The target was the toxin ParE1/3/4 from Hyphomicrobiales.

Target sequence: MRHIRWSTAAEADFDEIITFIAAANHVAAEKIEQLIEDRVDRLRDFPNLGRIGKPENTRELLIIGTPYFAVYILDSDPLVLRILHGAQRWPPTDPE

Starting nanobody, numbered sequentially along the chain: EVQLVESGGGLVQAGGSLRLSCVASGIEEPIIFMAWYRQPPGNERDWVATILDDLAFYADSVKGRFTVSRDNAKNTLYLQMNSLEPEDTATYYCWDQEDEIWGQGTLVTVSS

Modelled complex:
């Protein structure tokens, strides 16, 4: 019933992470790729799995074992907005 | 059948060092994807470090001070903790991706 949707930004985030890791270690990249996909896929059955996020109406799904988390919203289906590193600022810092 | 047992925790003064061990028993496969987490008193469990094949990742708060490593001959994951600060006081847990299990934890107390 539920479909997991990915924004263009989230797809770009995911590709960037995997490309970065694959440059160092293809085995590690494959494991991280599978882990992120599997954790996000759980939102199909457990859409409230992520903690309440900082921007209103967002949630954050921690990717256990990694420094990454998925930012998503719930309309009728989960929509993944970003895949971020825990050290990255979210929401983005105000302009100078 | 598969169990993770952490050890090496204790009381140490600020600036000191400890090495934690996490022994994986009941497993014959090499350690490939494991992590350390910590839970400070009264707080949530926080990610500390991950070993994934030959790569290591660290939380910003421990970079340069902590080193994760493994010895696959002993099925043991290590966390070397140097330059310890009172903020590092927590129960430290290891986590294994393959079986998605946690150890029982080992308490580290850093006094000033």
């Amino acid at each position: 019933m539920r479909h997991i949707r990915w924004s263009t930004a989230a797809e770009a985030d995911f590709d960037e992470i995997i490309t970065f890791i694959a440059a160092a270690n293809h085995v590690a990249a494959e494991k991280i790729e599978q882990l992120i996909e599997d954790r996000v896929d759980r939102l199909r059955d457990f859409p409230n799995l992520g903690r309440i996020g900082k921007p209103e109406n967002t949630r954050e799904l921690l990717i256990i074992g990694t420094p990454y988390f998925a930012v998503y919203i719930l309309d009728s289906d989960p929509l993944v907005l970003r895949i971020l590193h825990g050290a990255q600022r979210w929401p983005p810092t105000d302009p100078e | 059948e598969v169990q993770l047992v952490e050890s090496g925790g204790g009381l140490v003064q600020a600036g000191g060092s400890l090495r934690l061990s996490c022994v994986a028993s009941g497993i014959e496969e090499p350690i490939i994807f494991m992590a350390w987490y910590r839970q400070p008193p009264g707080n949530e469990r926080d990610w500390v470090a991950t070993i994934l094949d030959d790569l290591a990742f660290y939380a910003d708060s421990v970079k340069g001070r902590f080193t994760v490593s493994r010895d696959n001959a002993k099925n043991t994951l290590y966390l070397q903790m140097n330059s310890l600060e009172p903020e590092d006081t927590a129960t430290y847990y290891c986590w294994d991706q393959e079986d998605e299990i946690w150890g029982q934890g080992t308490l580290v107390t850093v006094s000033s």

Every structure and every judgment about binding here came from prediction, and none was measured.

The first variant carried Phe33Ile, Ala35Ser, Leu52Tyr and Glu100Ser, and the model rated it much less likely to bind than the starting design, which stayed the reference. In that design, Phe33 of CDR1 lay against the target's Lys31, Ile32, Leu35 and Gly65, while Ala35 grazed Gly65. Leu52 of CDR2 met target Ala28, Lys31 and Ile32, and Glu100 of CDR3 formed a salt bridge with target Arg42. The variant could not be placed reliably, so the loss could not be traced to one substitution.

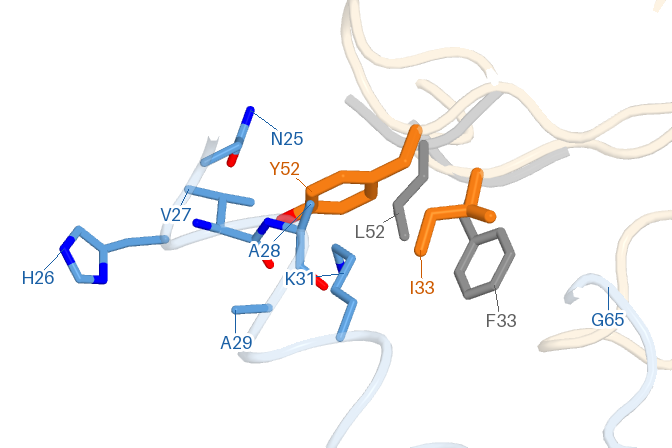
Phe33Ile and Leu52Tyr, overlaid on the reference pose near target Ala28, Lys31 and Gly65, with old side chains gray, new ones orange and target residues blue. Throughout, dashed lines are the polar contacts of just the one model drawn; the text goes by what most predictions agree on, which may be fewer bonds.

Ile32Val, Leu52Met, Leu55Phe and Trp95Tyr together also made binding far less likely, by the model. Binder Ile32 had touched target Lys31, Leu55 had rested on target Ala24, Asn25 and Ala28, and Trp95 had covered target Ile64 and Gly65. No dependable pose emerged, which suggested that greasy contacts here needed the right shape as well.

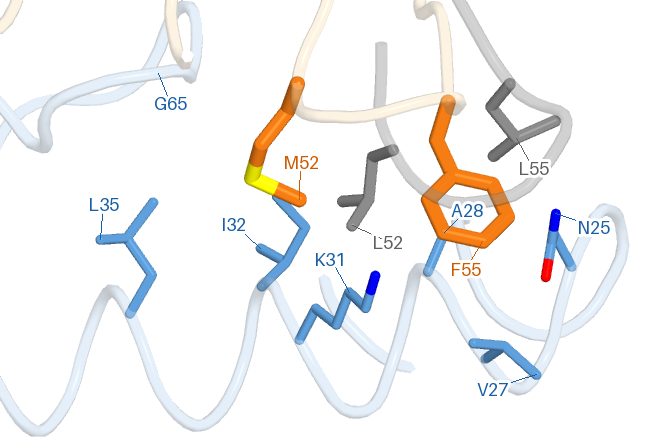
Leu55Phe and Leu52Met near target Asn25, Ala28, Lys31 and Ile32.

With Phe33His and Asp53Gly, predicted binding became less likely. Histidine put a more polar ring on a largely nonpolar patch, and glycine removed the side chain that had hydrogen-bonded to target Asn25. Either might explain why the pose became uncertain.

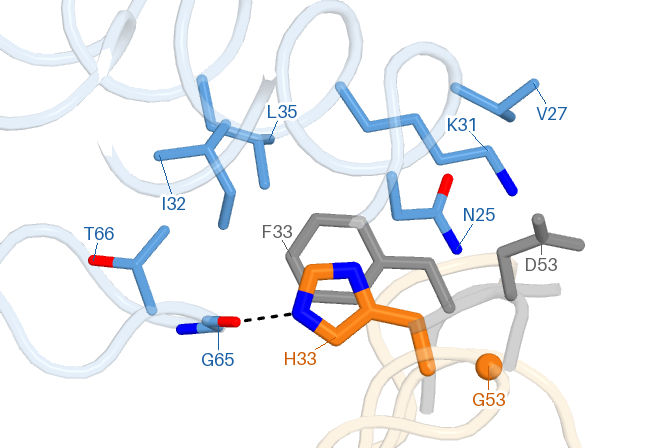
Phe33His and Asp53Gly near target Asn25, Lys31, Ile32 and Leu35.

Glu29Lys with Leu52Val gave a variant much more likely to bind, by the model, and it became the reference. Position 29 made no lasting contact before or after. Val52 kept leucine's contacts with target Ala28, Lys31 and Ile32, and binder Phe57 now reached target Ile32. The shorter side chain may have let CDR2 settle closer, though the charge reversal at 29 could also have helped.

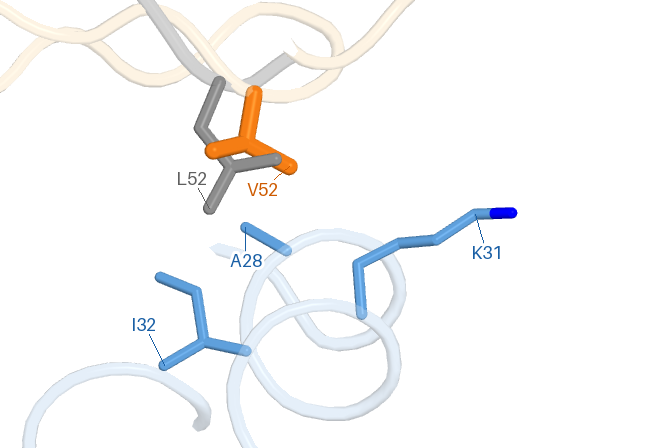
Leu52Val beside target Ala28, Lys31 and Ile32.

Next came Gln97Asn and Asp99Asn in CDR3, which left the nanobody less likely to bind in the prediction. Gln97 had touched target Leu35 and Asn97 did not, while position 99 stayed clear of the target. Binder Trp47 and Phe57 gained contacts with the target's Gly65 and Pro67, but Phe33, Val52 and Trp95 each gave up some packing, suggesting a less snug seating.

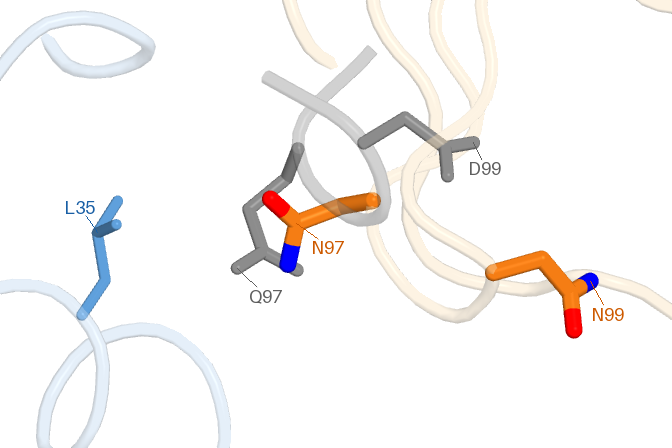
Gln97Asn and Asp99Asn near target Leu35.

The model judged a variant with Asp53Leu and Leu55Gln far less likely to bind, and could not position it with confidence. Asp53 had bonded to target Asn25 and leaned on Val27, while Leu55 had lain along the same helix. Exchanging their polar and nonpolar characters probably mismatched this surface.

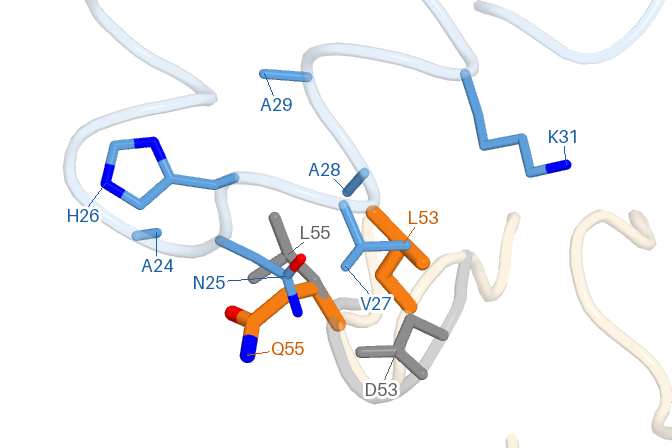
Leu55Gln and Asp53Leu, overlaid on the reference pose near target Ala24, Asn25, Val27 and Ala28.

Asp53Asn, Asp54Glu, Leu55Tyr and Glu100Gln sharply lowered the modelled likelihood of binding. Both aspartates had hydrogen-bonded to target Asn25, and the two amides removed negative charges, including the one paired with target Arg42. Without a trustworthy pose, the individual effects remained unknown.

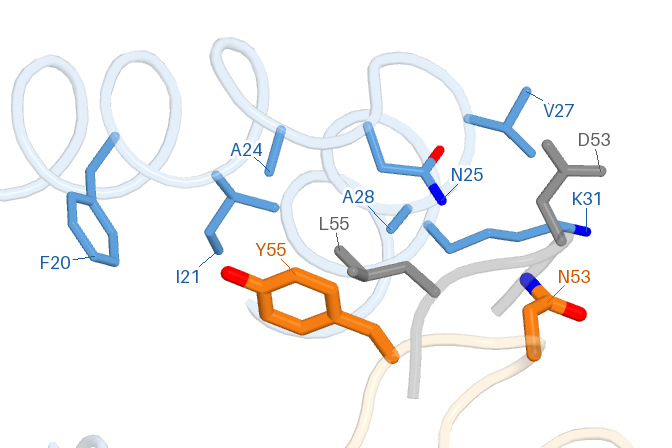
Leu55Tyr and Asp53Asn near target Ala24, Asn25, Val27 and Ala28.

Phe57Met with Gln97Asn was more likely to bind, by the model, and became the new reference. Phe57 had contacted target Ile21 and Ile32, whereas methionine only brushed Ile32, and this time Asn97 held on to target Leu35. Binder Ala35 closed onto target Gly65, and framework Tyr37 gained a hydrogen bond to the backbone of target Thr66, although Phe33, Leu55 and Trp95 lost some packing. Since Gln97Asn had also appeared in a poorer variant, its effect seemed to depend on the accompanying changes.

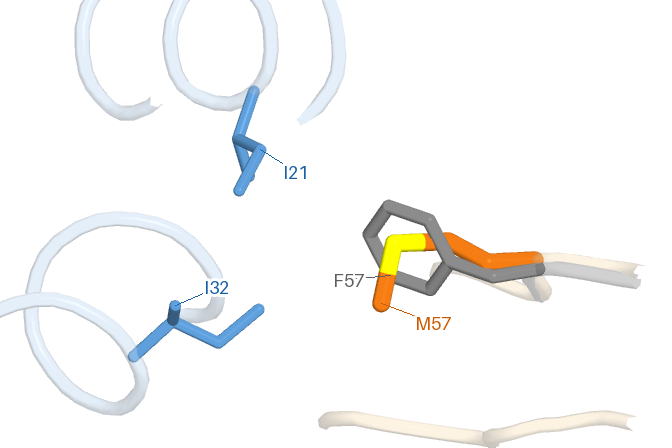
Phe57Met near target Ile21 and Ile32.

A variant combining Asp53Ser, Asp54Lys, Leu55Ile and Trp95Tyr came out much less likely to bind in the model, with no settled pose. It removed both carboxylates near target Asn25, reshaped the side chain against target Ala28 and shrank the ring over target Ile64. Any of these could have contributed.

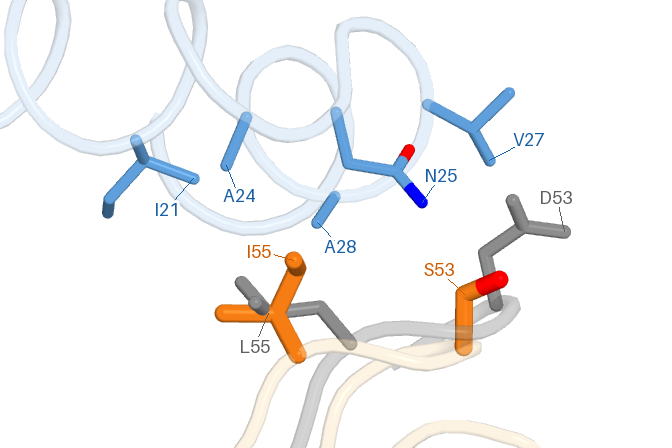
Leu55Ile and Asp53Ser near target Asn25, Val27 and Ala28.

Glu28Thr, Leu55Phe, Ala56Lys and Asp99Asn made predicted binding more likely, and this variant took over as the reference. Only position 55 of the four steadily touched the target. Leucine had reached target Asn25 and Ala28, and phenylalanine extended to Ile21 and Ala24 as well. Binder Asp54 regained its hydrogen bond to target Asn25, and Met57 met target Pro67. The Tyr37 bond to target Thr66 was lost, as was a salt bridge from binder Glu44 to target Arg51. Broader coverage by the ring was a plausible cause of the gain, but Leu55Phe had earlier featured in a much poorer combination and was never tested alone.

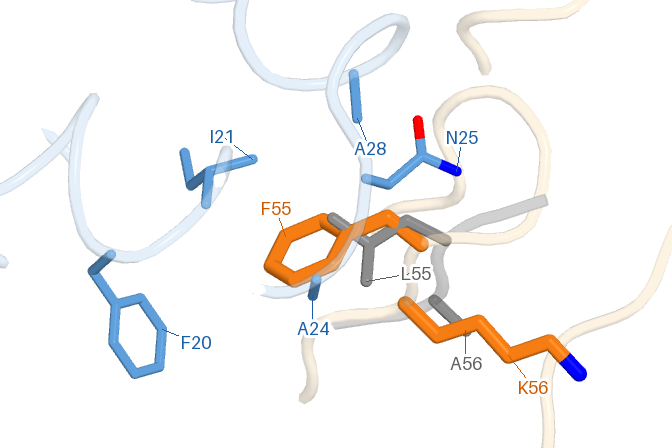
Leu55Phe and Ala56Lys near target Ile21, Ala24, Asn25 and Ala28.

After Phe55Tyr and Glu100Arg, the model found binding less likely. Tyrosine kept the same target neighbours as phenylalanine. Glu100 had been bridging target Arg39 and Arg42, however, and arginine made no stable contact. Charge repulsion was the likelier explanation, and the return of binder Glu44's salt bridge did not make up the loss.

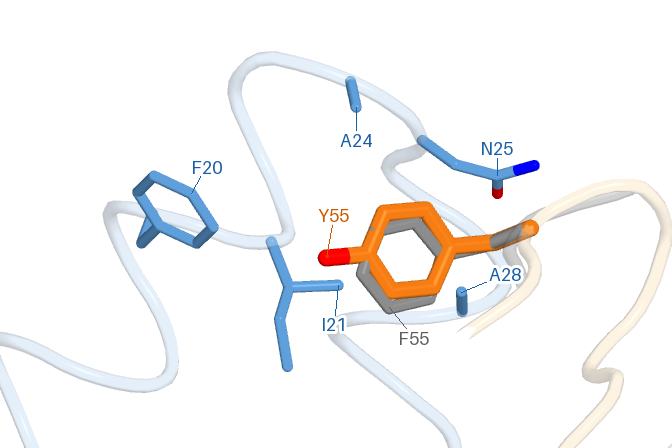
Phe55Tyr beside target Ile21, Ala24, Asn25 and Ala28.

Asp54Glu, Met57Glu, Glu98Phe and Glu100Lys produced a variant far less likely to bind, by the model, and its placement was unreliable. The substitutions lengthened a partner of target Asn25, charged the residue against target Pro67 and replaced a glutamate that had skimmed target Lys31. They also put another positive charge where glutamate had faced the target's arginines.

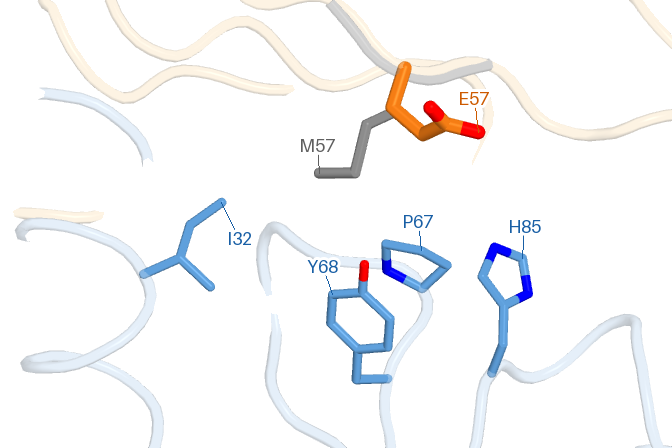
Met57Glu, overlaid on the reference pose near target Ile32, Pro67 and Tyr68.

The predicted chance of binding also fell steeply with Asp54Glu and Phe55Ser. Glu54 only grazed target Asn25, without the hydrogen bond. Ser55 still touched Asn25 but no longer covered target Ile21, Ala24 or Ala28. Both the polar bond and the nonpolar cover were gone, so either loss might have dominated.

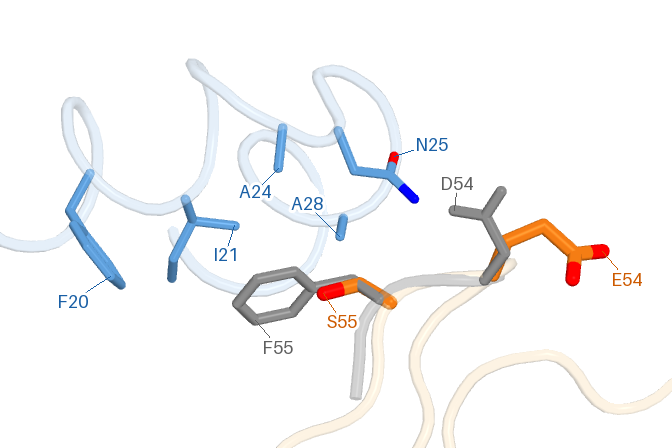
Phe55Ser and Asp54Glu near target Ile21, Ala24, Asn25 and Ala28.

Asn97Tyr paired with Glu100Asp was much less likely to bind, according to the model. Tyr97 kept the contact with target Leu35 and added a hydrogen bond to target Asp38, while packing around target Ile64 to Thr66 was reshuffled. Asp100 lost the salt bridges to target Arg39 and Arg42 despite keeping its charge, which suggested that reach mattered too.

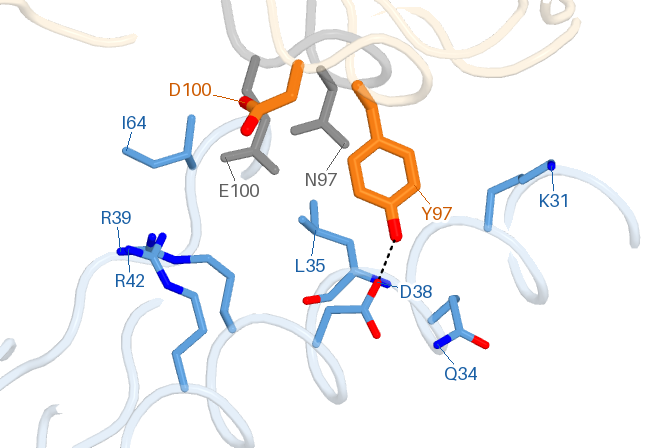
Asn97Tyr and Glu100Asp near target Leu35, Asp38, Arg39 and Arg42.

For Ile32Asp, Phe33Trp, Asp53Gln and Met57Tyr, the model again made binding far less likely and offered no credible pose. The original residues had all touched the target, around Lys31, Leu35, Asn25 and Pro67 respectively. Larger side chains may have crowded the interface, and aspartate at binder position 32 offered no evident rescue despite the nearby target lysine.

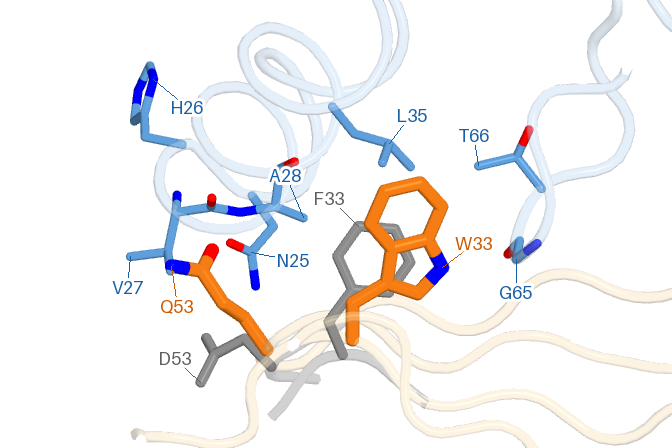
Phe33Trp and Asp53Gln, overlaid on the reference pose near target Asn25, Val27, Leu35 and Thr66.

Val52Pro with Asp53Thr left the nanobody much less likely to bind, by the model. Pro52 kept target Ala28 and Ile32 but lost Lys31. Thr53 touched target Val27 and Lys31, yet neither it nor Asp54 bonded to target Asn25. New polar contacts elsewhere, including binder Asn97 with target Arg39, did not compensate. Proline may have distorted the loop, or the aspartate may have been needed to anchor it.

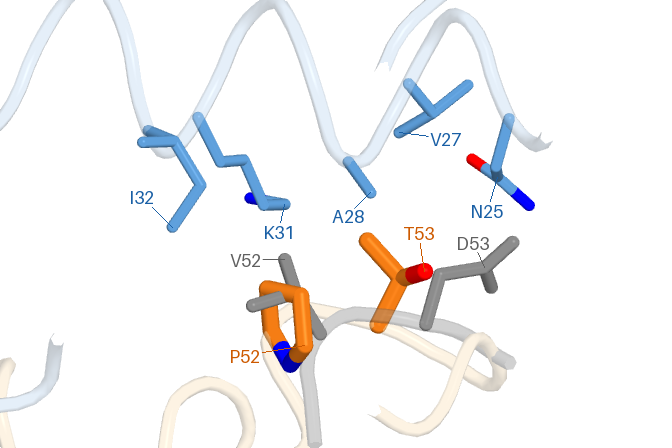
Val52Pro and Asp53Thr near target Asn25, Val27, Ala28 and Lys31.

The best design overall therefore carried Glu28Thr, Glu29Lys, Leu52Val, Leu55Phe, Ala56Lys, Phe57Met, Gln97Asn and Asp99Asn. By the model, it was much more likely to bind than the start, and its interface was predicted with confidence.

Final sequence: EVQLVESGGGLVQAGGSLRLSCVASGITKPIIFMAWYRQPPGNERDWVATIVDDFKMYADSVKGRFTVSRDNAKNTLYLQMNSLEPEDTATYYCWDNENEIWGQGTLVTVSS

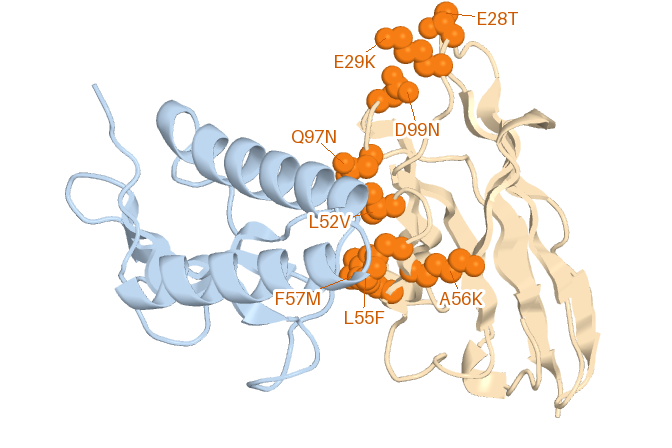
The whole final complex, with the target pale blue, the binder pale orange and side chains that differ from the start as orange spheres.

The predictions favored nonpolar cover for the target's helical face from Ile21 to Leu35, with phenylalanines at binder positions 33 and 55, isoleucine at 32 and a compact valine at 52. Against the target's Ile64 to Pro67 loop, the favored design placed Trp47, Trp95, Trp102, Met57 and a small Ala35, with Tyr37 and Thr50 hydrogen-bonding to the backbone of target Gly65. Its polar anchors were Asp53 and Asp54 at target Asn25, and Glu100, acidic and long enough to reach target Arg39 and Arg42.

Every variant that replaced one of those acidic anchors, Phe33 or Trp95 fared worse in the predictions. So did those with bulk or proline at binder position 52, a polar group at 55 or a charge at 57. These are the changes the predictions suggest avoiding, bearing in mind that each was tested only alongside other substitutions.